Q: The target is a DUF1507 family protein from Gemella. Its sequence, possibly just one domain, is: MQDNIFSIKVKNKIEKDIKKIEDLIEAQLSLRKYRECPLYQDVIDTHIYGISKELELAVEVGLLPKKYSNTVLEELENKLNNMYLNLEQKVSK

The starting minibinder has 63 residues: KRRRFRELLRDVREAREEAFEAFSSAVRRSGDPDSRARGVVAFLFVLDQFDDEFRKIIRSEER

Structure prediction before any mutation:
């Protein structure tokens, strides 16, 4: 699989979207009002779902291999779990 | 109130899904692979506008 200009642009878009999610979660972890706000969690969940749909489309049209998509989603899930696990340790008594 | 913002989020999410499905269908019916690739790249950045709307909604709730 070679990376052409369009595949690179798609990968950059996905990285940008992951950064958006990281920023949202970092803000959530920093501010009590966001941790307690279901609306804020809904926004985060919508962004996560959006990445999965973008990857699905890119795989469908042959810009990304399915294995790449599965790897990105797995790495995202692990990253998010680690971020939330750190929060639970900080707010636990 | 907060119910209104949740309804706005749902509406934006549904519009995004409808746009995604319509675009996917059009891509399958059209073009050579290079045209599809260019279209997908352009469409992915159009999706940023929906993401920006989500963030605007959460900022409005902060006031």
């Amino acid at each position: 699989m070679q990376d052409n200009i369009f595949s690179i642009k798609v990968k950059n878009k996905i990285e940008k979207d992951i950064k958006k999610i990281e920023d949202l979660i970092e803000a959530q972890l920093s501010l009590r009002k966001y941790r307690e706000c279901p609306l804020y969690q809904d926004v985060i969940d919508t962004h996560i779902y959006g990445i999965s749909k973008e990857l699905e489309l890119a795989v469908e049209v042959g810009l990304l291999p399915k294995k790449y998509s599965n790897t990105v989603l797995e790495e995202l899930e692990n990253k998010l779990n680690n971020m939330y696990l750190n929060l639970e340790q900080k707010v636990s008594k | 109130k907060r119910r209104r913002f949740r309804e706005l989020l749902r509406d934006v999410r549904e519009a995004r899904e409808e746009a995604f499905e319509a675009f996917s269908s059009a891509v399958r019916r059209s073009g050579d692979p290079d045209s599809r690739a260019r279209g997908v790249v352009a469409f992915l950045f159009v999706l940023d506008q929906f993401d920006d709307e989500f963030r605007k909604i959460i900022r409005s709730e902060e006031r």

What is the site like?

A: It is mostly helical, mixing nonpolar side chains with charged ones, and two binder helices lie against it. Every structure and binding change here is a computational prediction, not an observation.

Q: Mutations are always in the binder. Going by predicted binding, is R16→D/D34→E/V40→I worth synthesizing? R16 pairs with target E54, D34 grazes target F6, and V40 meets target L57, V61 and L63.

A: No, it is predicted to bind worse, and no reliable pose emerges. An aspartate at 16 may repel target E54.

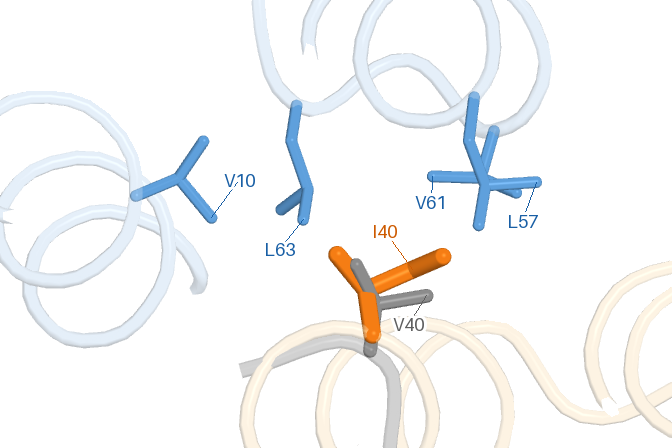
V40→I near target V10, L57, V61 and L63, with the old side chain gray, the new one orange and target residues blue. Throughout, dashed lines are the polar contacts of just the one model drawn; the text follows the consensus of the predictions, so the two can differ.

Q: Does F20→Y/A37→L/L44→N favour binding? F20 rests on target K53 and L57, A37 on target F6 and L63, and L44 on target V10, K13 and E54.

A: It is predicted to disfavour binding. The pose is uncertain, but N44 plausibly sacrifices nonpolar contact.

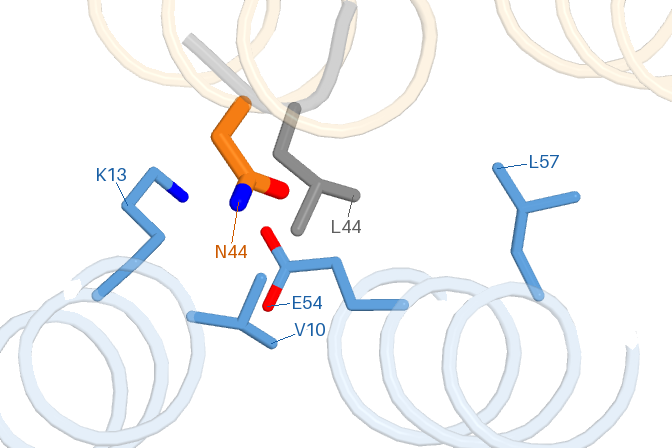
L44→N near target V10, K13, E54 and L57.

Q: Is E17→F/F20→Y/E61→Q a favourable change? E17 touches target Y49, F20 target K53 and L57, and E61 skims target L39.

A: No, it is modelled as unfavourable. Without a dependable pose, the cause stays open.

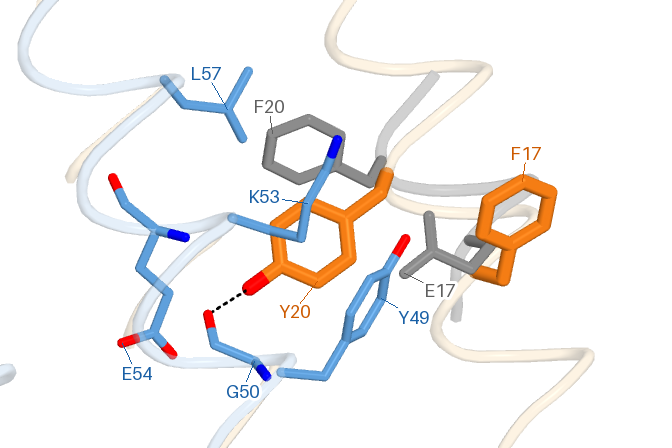
F20→Y/E17→F near target Y49, K53 and L57.

Q: Is R6→I/E17→Y/L47→H worth making? R6 pairs with target D42, while E17 and L47 touch target Y49 and E54 respectively.

A: No, weaker binding is expected. The binder cannot be placed reliably, so contacts offer no explanation.

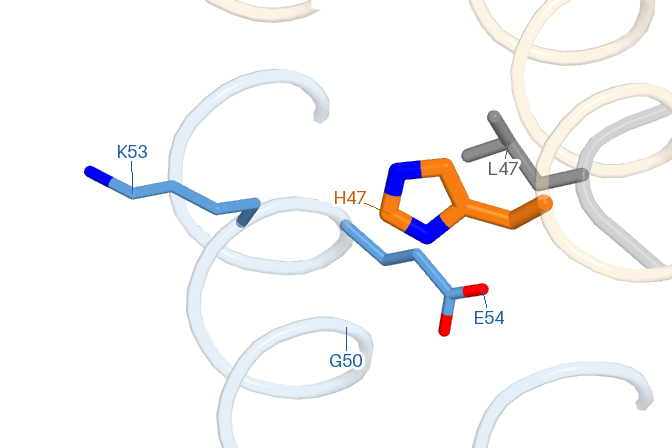
L47→H near target G50, K53 and E54.

Q: Does L9→K/A37→V/L47→R help or hinder? L9 meets target L39 and V43, A37 target F6 and L63, and L47 target E54.

A: It is computed to hinder binding. No clear pose results, though K9 may put a charge against nonpolar surface.

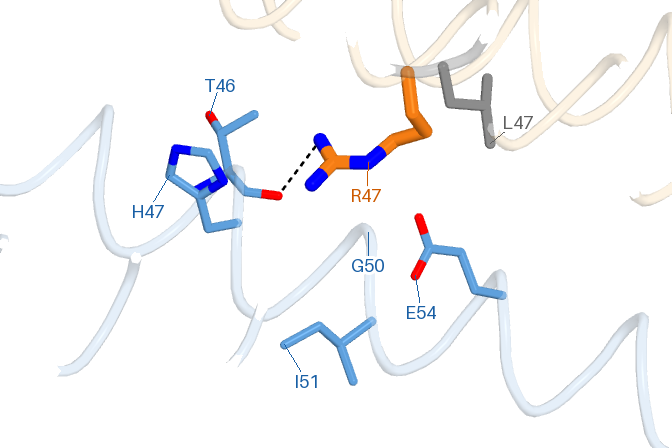
L47→R near target H47, G50 and E54.

Q: Would R6→M/E17→P/F20→L be favourable? The old residues contact target D42, Y49, and K53 with L57, respectively.

A: No, the prediction is unfavourable, with the pose unresolved. Proline may disrupt the first helix. The start remains the best design so far.

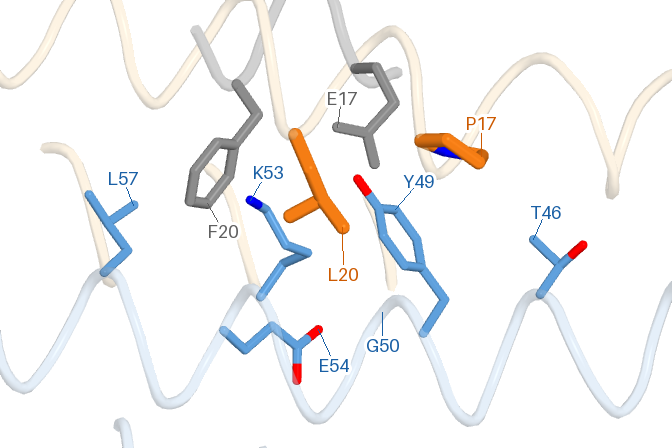
F20→L/E17→P near target Y49, K53 and L57.

Q: Does R6→Y/V27→I/L47→N merit synthesis? R6 pairs with target D42, V27 brushes target V61, and L47 lies against target E54.

A: Yes, it is predicted to bind far better and becomes the best design so far. Y6 covers target P38 and L39, hydrogen bonding to the latter's backbone. I27 reaches target L57, and N47 hydrogen bonds to target E54. Better-matched chemistry probably outweighs the lost salt bridges, but no single mutation can be credited.

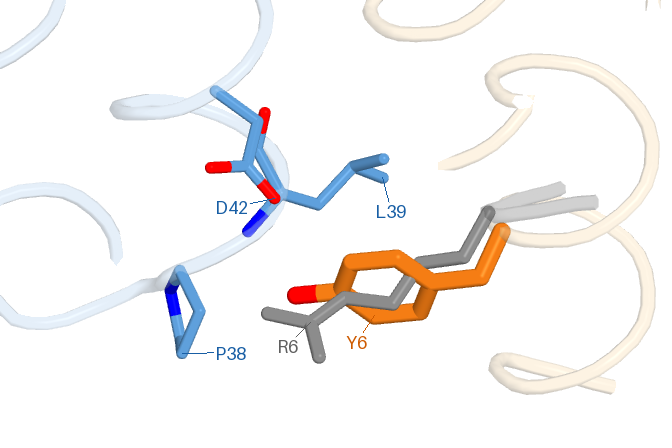
R6→Y near target P38, L39 and D42.

Q: With those carried forward, what does N47→L/D48→R/E62→I do? N47 and E62 hydrogen bond to target E54 and Y34 respectively, and D48 pairs with target K20.

A: It strongly disfavours binding in the model, leaving no trustworthy pose. Neither L47 nor I62 can make those side-chain hydrogen bonds, and R48 may repel the target's lysines.

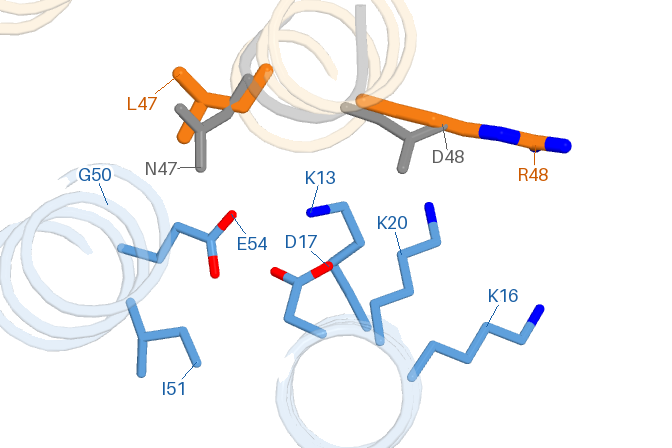
D48→R/N47→L near target K13, K16, K20 and E54.

Q: Is F43→Y/N47→D/D51→I favourable? F43 spans target K53, E54 and L57, N47 bonds to target E54, and D51 touches target H47.

A: No, it is computed to be unfavourable. Y43 keeps only target L57, and I51 meets target K20. D47 pairs with target K13 but sits near target D17 and E54, where repulsion may outweigh that gain.

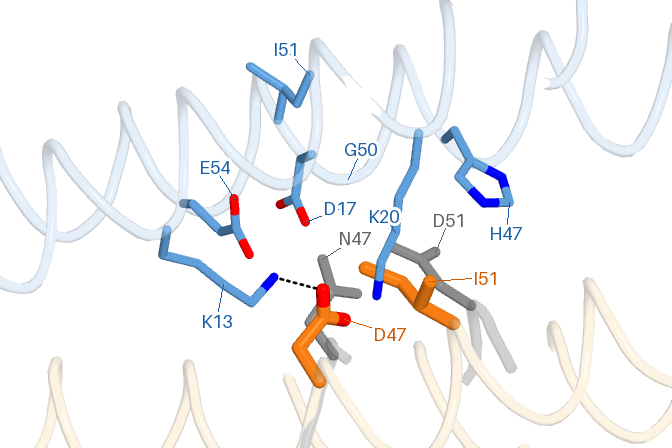
N47→D/D51→I near target K13, D17, K20 and E54.

Q: Is I57→R/E62→D worth synthesizing? I57 touches target L39, and E62 hydrogen bonds to target Y34.

A: No, it is expected to bind worse. D62 keeps that bond and adds a salt bridge to target K33, but R57 finds no stable partner. Lost nonpolar contact may be the cost.

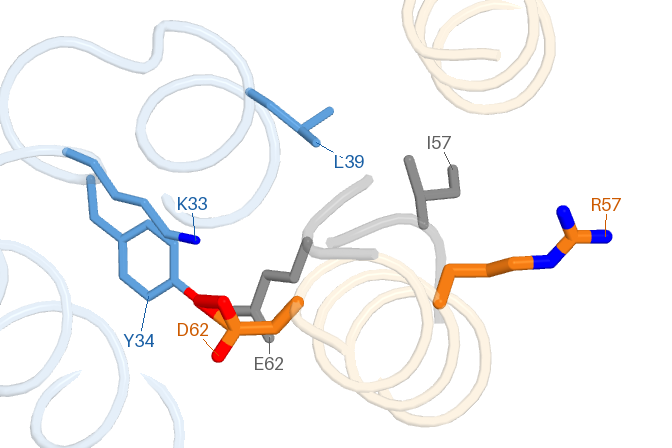
E62→D/I57→R near target K33, Y34 and L39.

Q: Does L44→Y/D51→I/F54→N favour binding? L44 meets target V10, K13 and E54, D51 target H47, and F54 target T46 and H47.

A: It is predicted to disfavour binding strongly, with no settled pose. Tyrosine may be too bulky at 44, though the mutations cannot be separated.

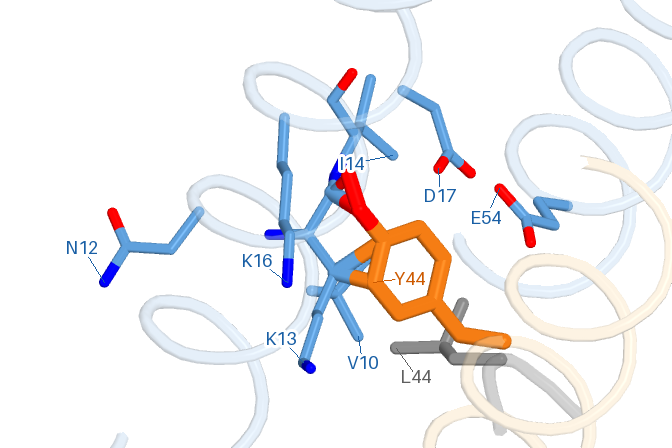
L44→Y near target V10, K13 and E54.

Q: Is Y6→Q/R55→D/I58→L a favourable change? Y6 covers target P38 and L39, R55 touches target L24 near the like-charged K20, and I58 meets target Y40 and V43.

A: It is predicted to be neutral and is not kept. D55 pairs with target K20 and bonds to target H47, L58 adds target L39, and Q6 makes only glancing contact. Gains and losses may cancel.

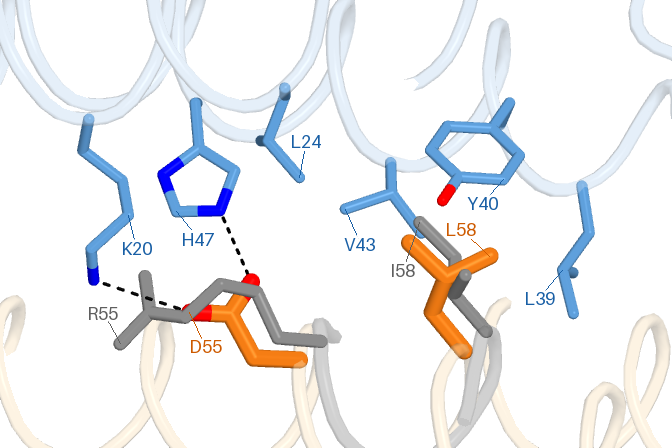
I58→L/R55→D near target K20, L39, Y40 and H47.

Q: Is F5→Q/R16→Q/E62→L worth making? F5 rests on target L39, R16 bonds to the backbone of target T46, and E62 to target Y34.

A: Yes, it is predicted to bind better, making it the best design so far. Q5 only skims target L39, Q16 keeps the backbone bond and adds target Y49, and L62 lies against target K33 and Y34. The new packing may more than repay what is lost.

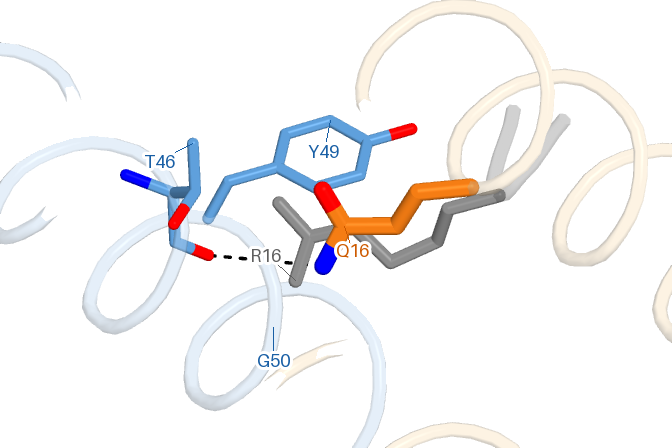
R16→Q near target T46, Y49 and G50.

Q: Building on that, does F54→A/I58→L help or hinder? F54 contacts target V43 and T46, and I58 target L39, Y40 and V43.

A: It is expected to help and becomes the best design so far. A54 retains target T46, L58 retains target Y40 and V43, and binder L9 regains target V43. Removing the ring may let the helices settle better, although A54 is not tested alone.

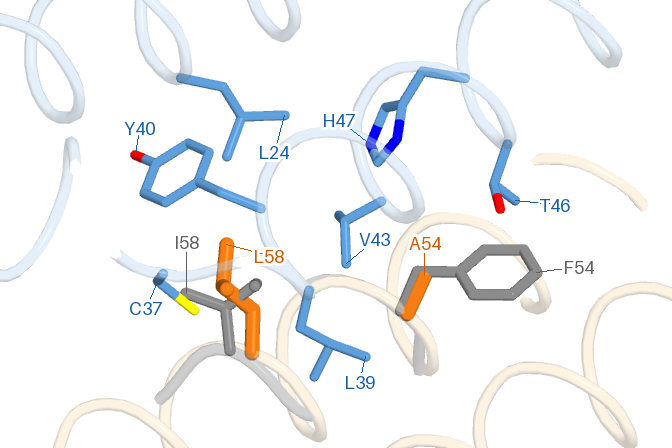
I58→L/F54→A near target Y40, V43 and T46.

Q: From there, is R2→F/F20→I/R36→L favourable? R2 grazes target P38, F20 covers target K53 and L57, and R36 touches target V61.

A: No, it is modelled as far worse. F2 meets target P38 and L36 keeps target V61, but I20 shifts to target Y49 and K53. Leaving target L57 may be the problem.

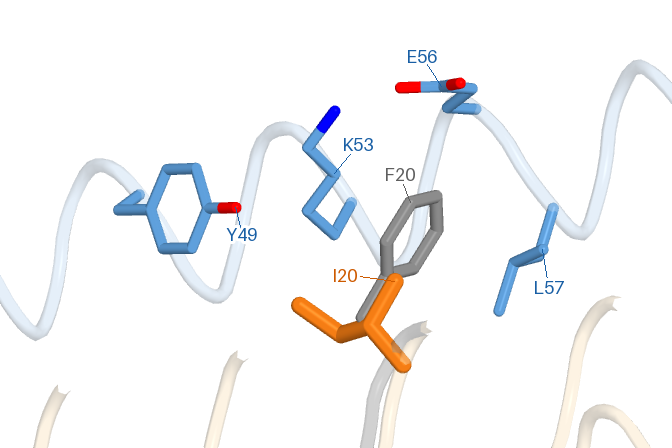
F20→I near target Y49, K53 and L57.

Q: Does R28→M/F43→L/A54→M merit synthesis? R28 pairs with target E60, F43 spans target K53, E54 and L57, and A54 touches target T46.

A: No, much weaker binding is predicted. M54 adds target V43, but M28 touches target E60 without a salt bridge, and L43 scarcely reaches target L57. Binder Q16 also loses its backbone bond. These losses probably dominate.

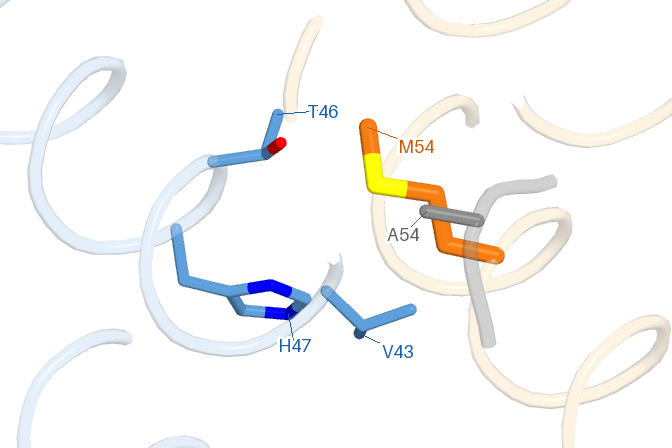
A54→M near target V43, T46 and H47.

Q: Does Q5→R/N47→H favour binding? Q5 skims target L39, and N47 hydrogen bonds to target E54.

A: It disfavours binding in the prediction. R5 stays peripheral, while H47 presses against target G50 and E54 without the hydrogen bond, the likelier cause.

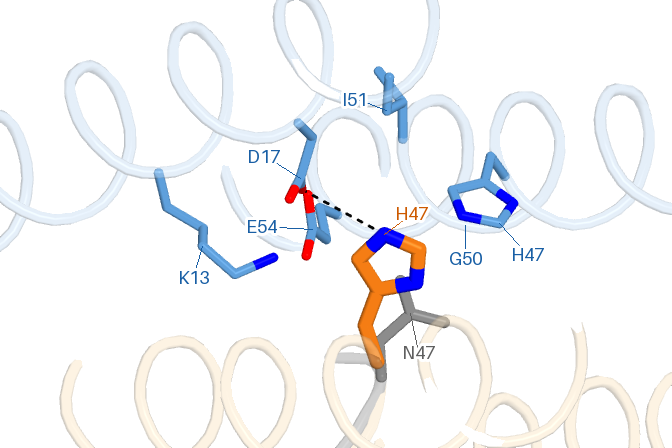
N47→H near target G50 and E54.

Q: Would D51→K/R55→W be favourable? D51 touches target H47 near the like-charged D17, and R55 contacts target K20, L24 and H47, hydrogen bonding to the last.

A: No, it is computed to be unfavourable. K51 pairs with target D17 and E54 but approaches target K13, and W55 keeps only target L24. Binder L9 and I27 also lose contacts, so the new salt bridges apparently fail to compensate.

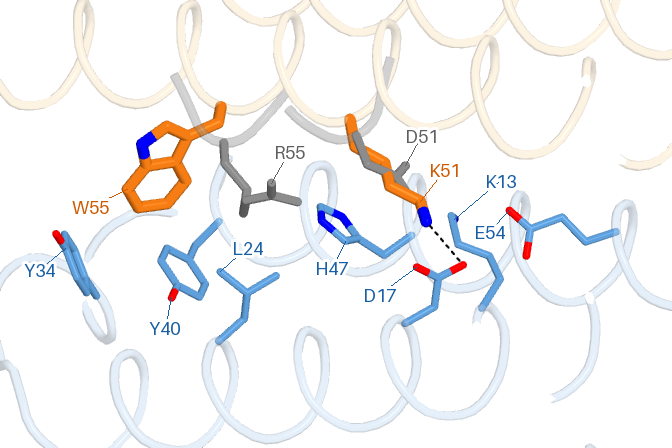
R55→W/D51→K near target K13, D17, L24 and E54.

Q: Is F20→H/R38→K/L58→E worth synthesizing? F20 covers target K53 and L57, R38 target F6, and L58 target Y40 and V43.

A: No, it is predicted to bind worse. All keep their partners, and E58 adds target Y34, but its charge may suit this largely nonpolar patch poorly. Binder L9 and I27 lose contacts too.

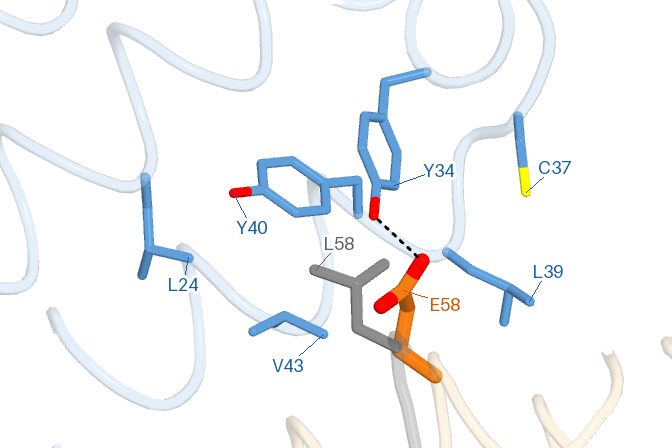
L58→E near target Y34, Y40 and V43.

Q: Which design is best overall?

A: The one carrying F5→Q/R6→Y/R16→Q/V27→I/L47→N/F54→A/I58→L/E62→L. It has a confidently modelled interface and is predicted to bind far better than the start. Its sequence is: KRRRQYELLRDVREAQEEAFEAFSSAIRRSGDPDSRARGVVAFLFVNDQFDDEARKILRSELR

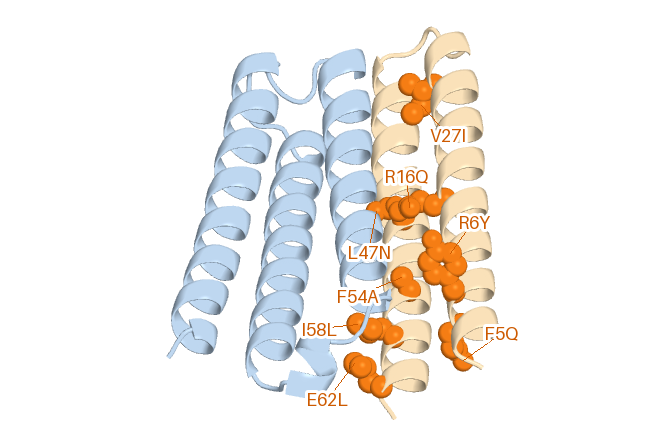
The whole final complex, with the target pale blue, the binder pale orange and side chains differing from the start as orange spheres.

Q: What does this target want from a binder?

A: The predictions favour nonpolar contact at both ends of the site. At one end, binder Y6, L9, L58 and L62 cover target Y34, L39, Y40 and V43, with a small alanine at 54 against target T46. At the other, binder F20, I27, V40 and F43 gather around target L57, while A37, V41 and L44 cover target F6 and V10.

For polar contacts, they favour neutral amides at binder 16 and 47, bonding to target T46's backbone and E54, an acid at 48 facing the target's lysines, and arginine at 28 opposite target E60.

They argue against replacing binder F20, F43 or L44, putting charges at 9 or 58, or counting on extra salt bridges where the target mixes acids and bases. Since every mutant combines mutations, each single-position preference remains an inference.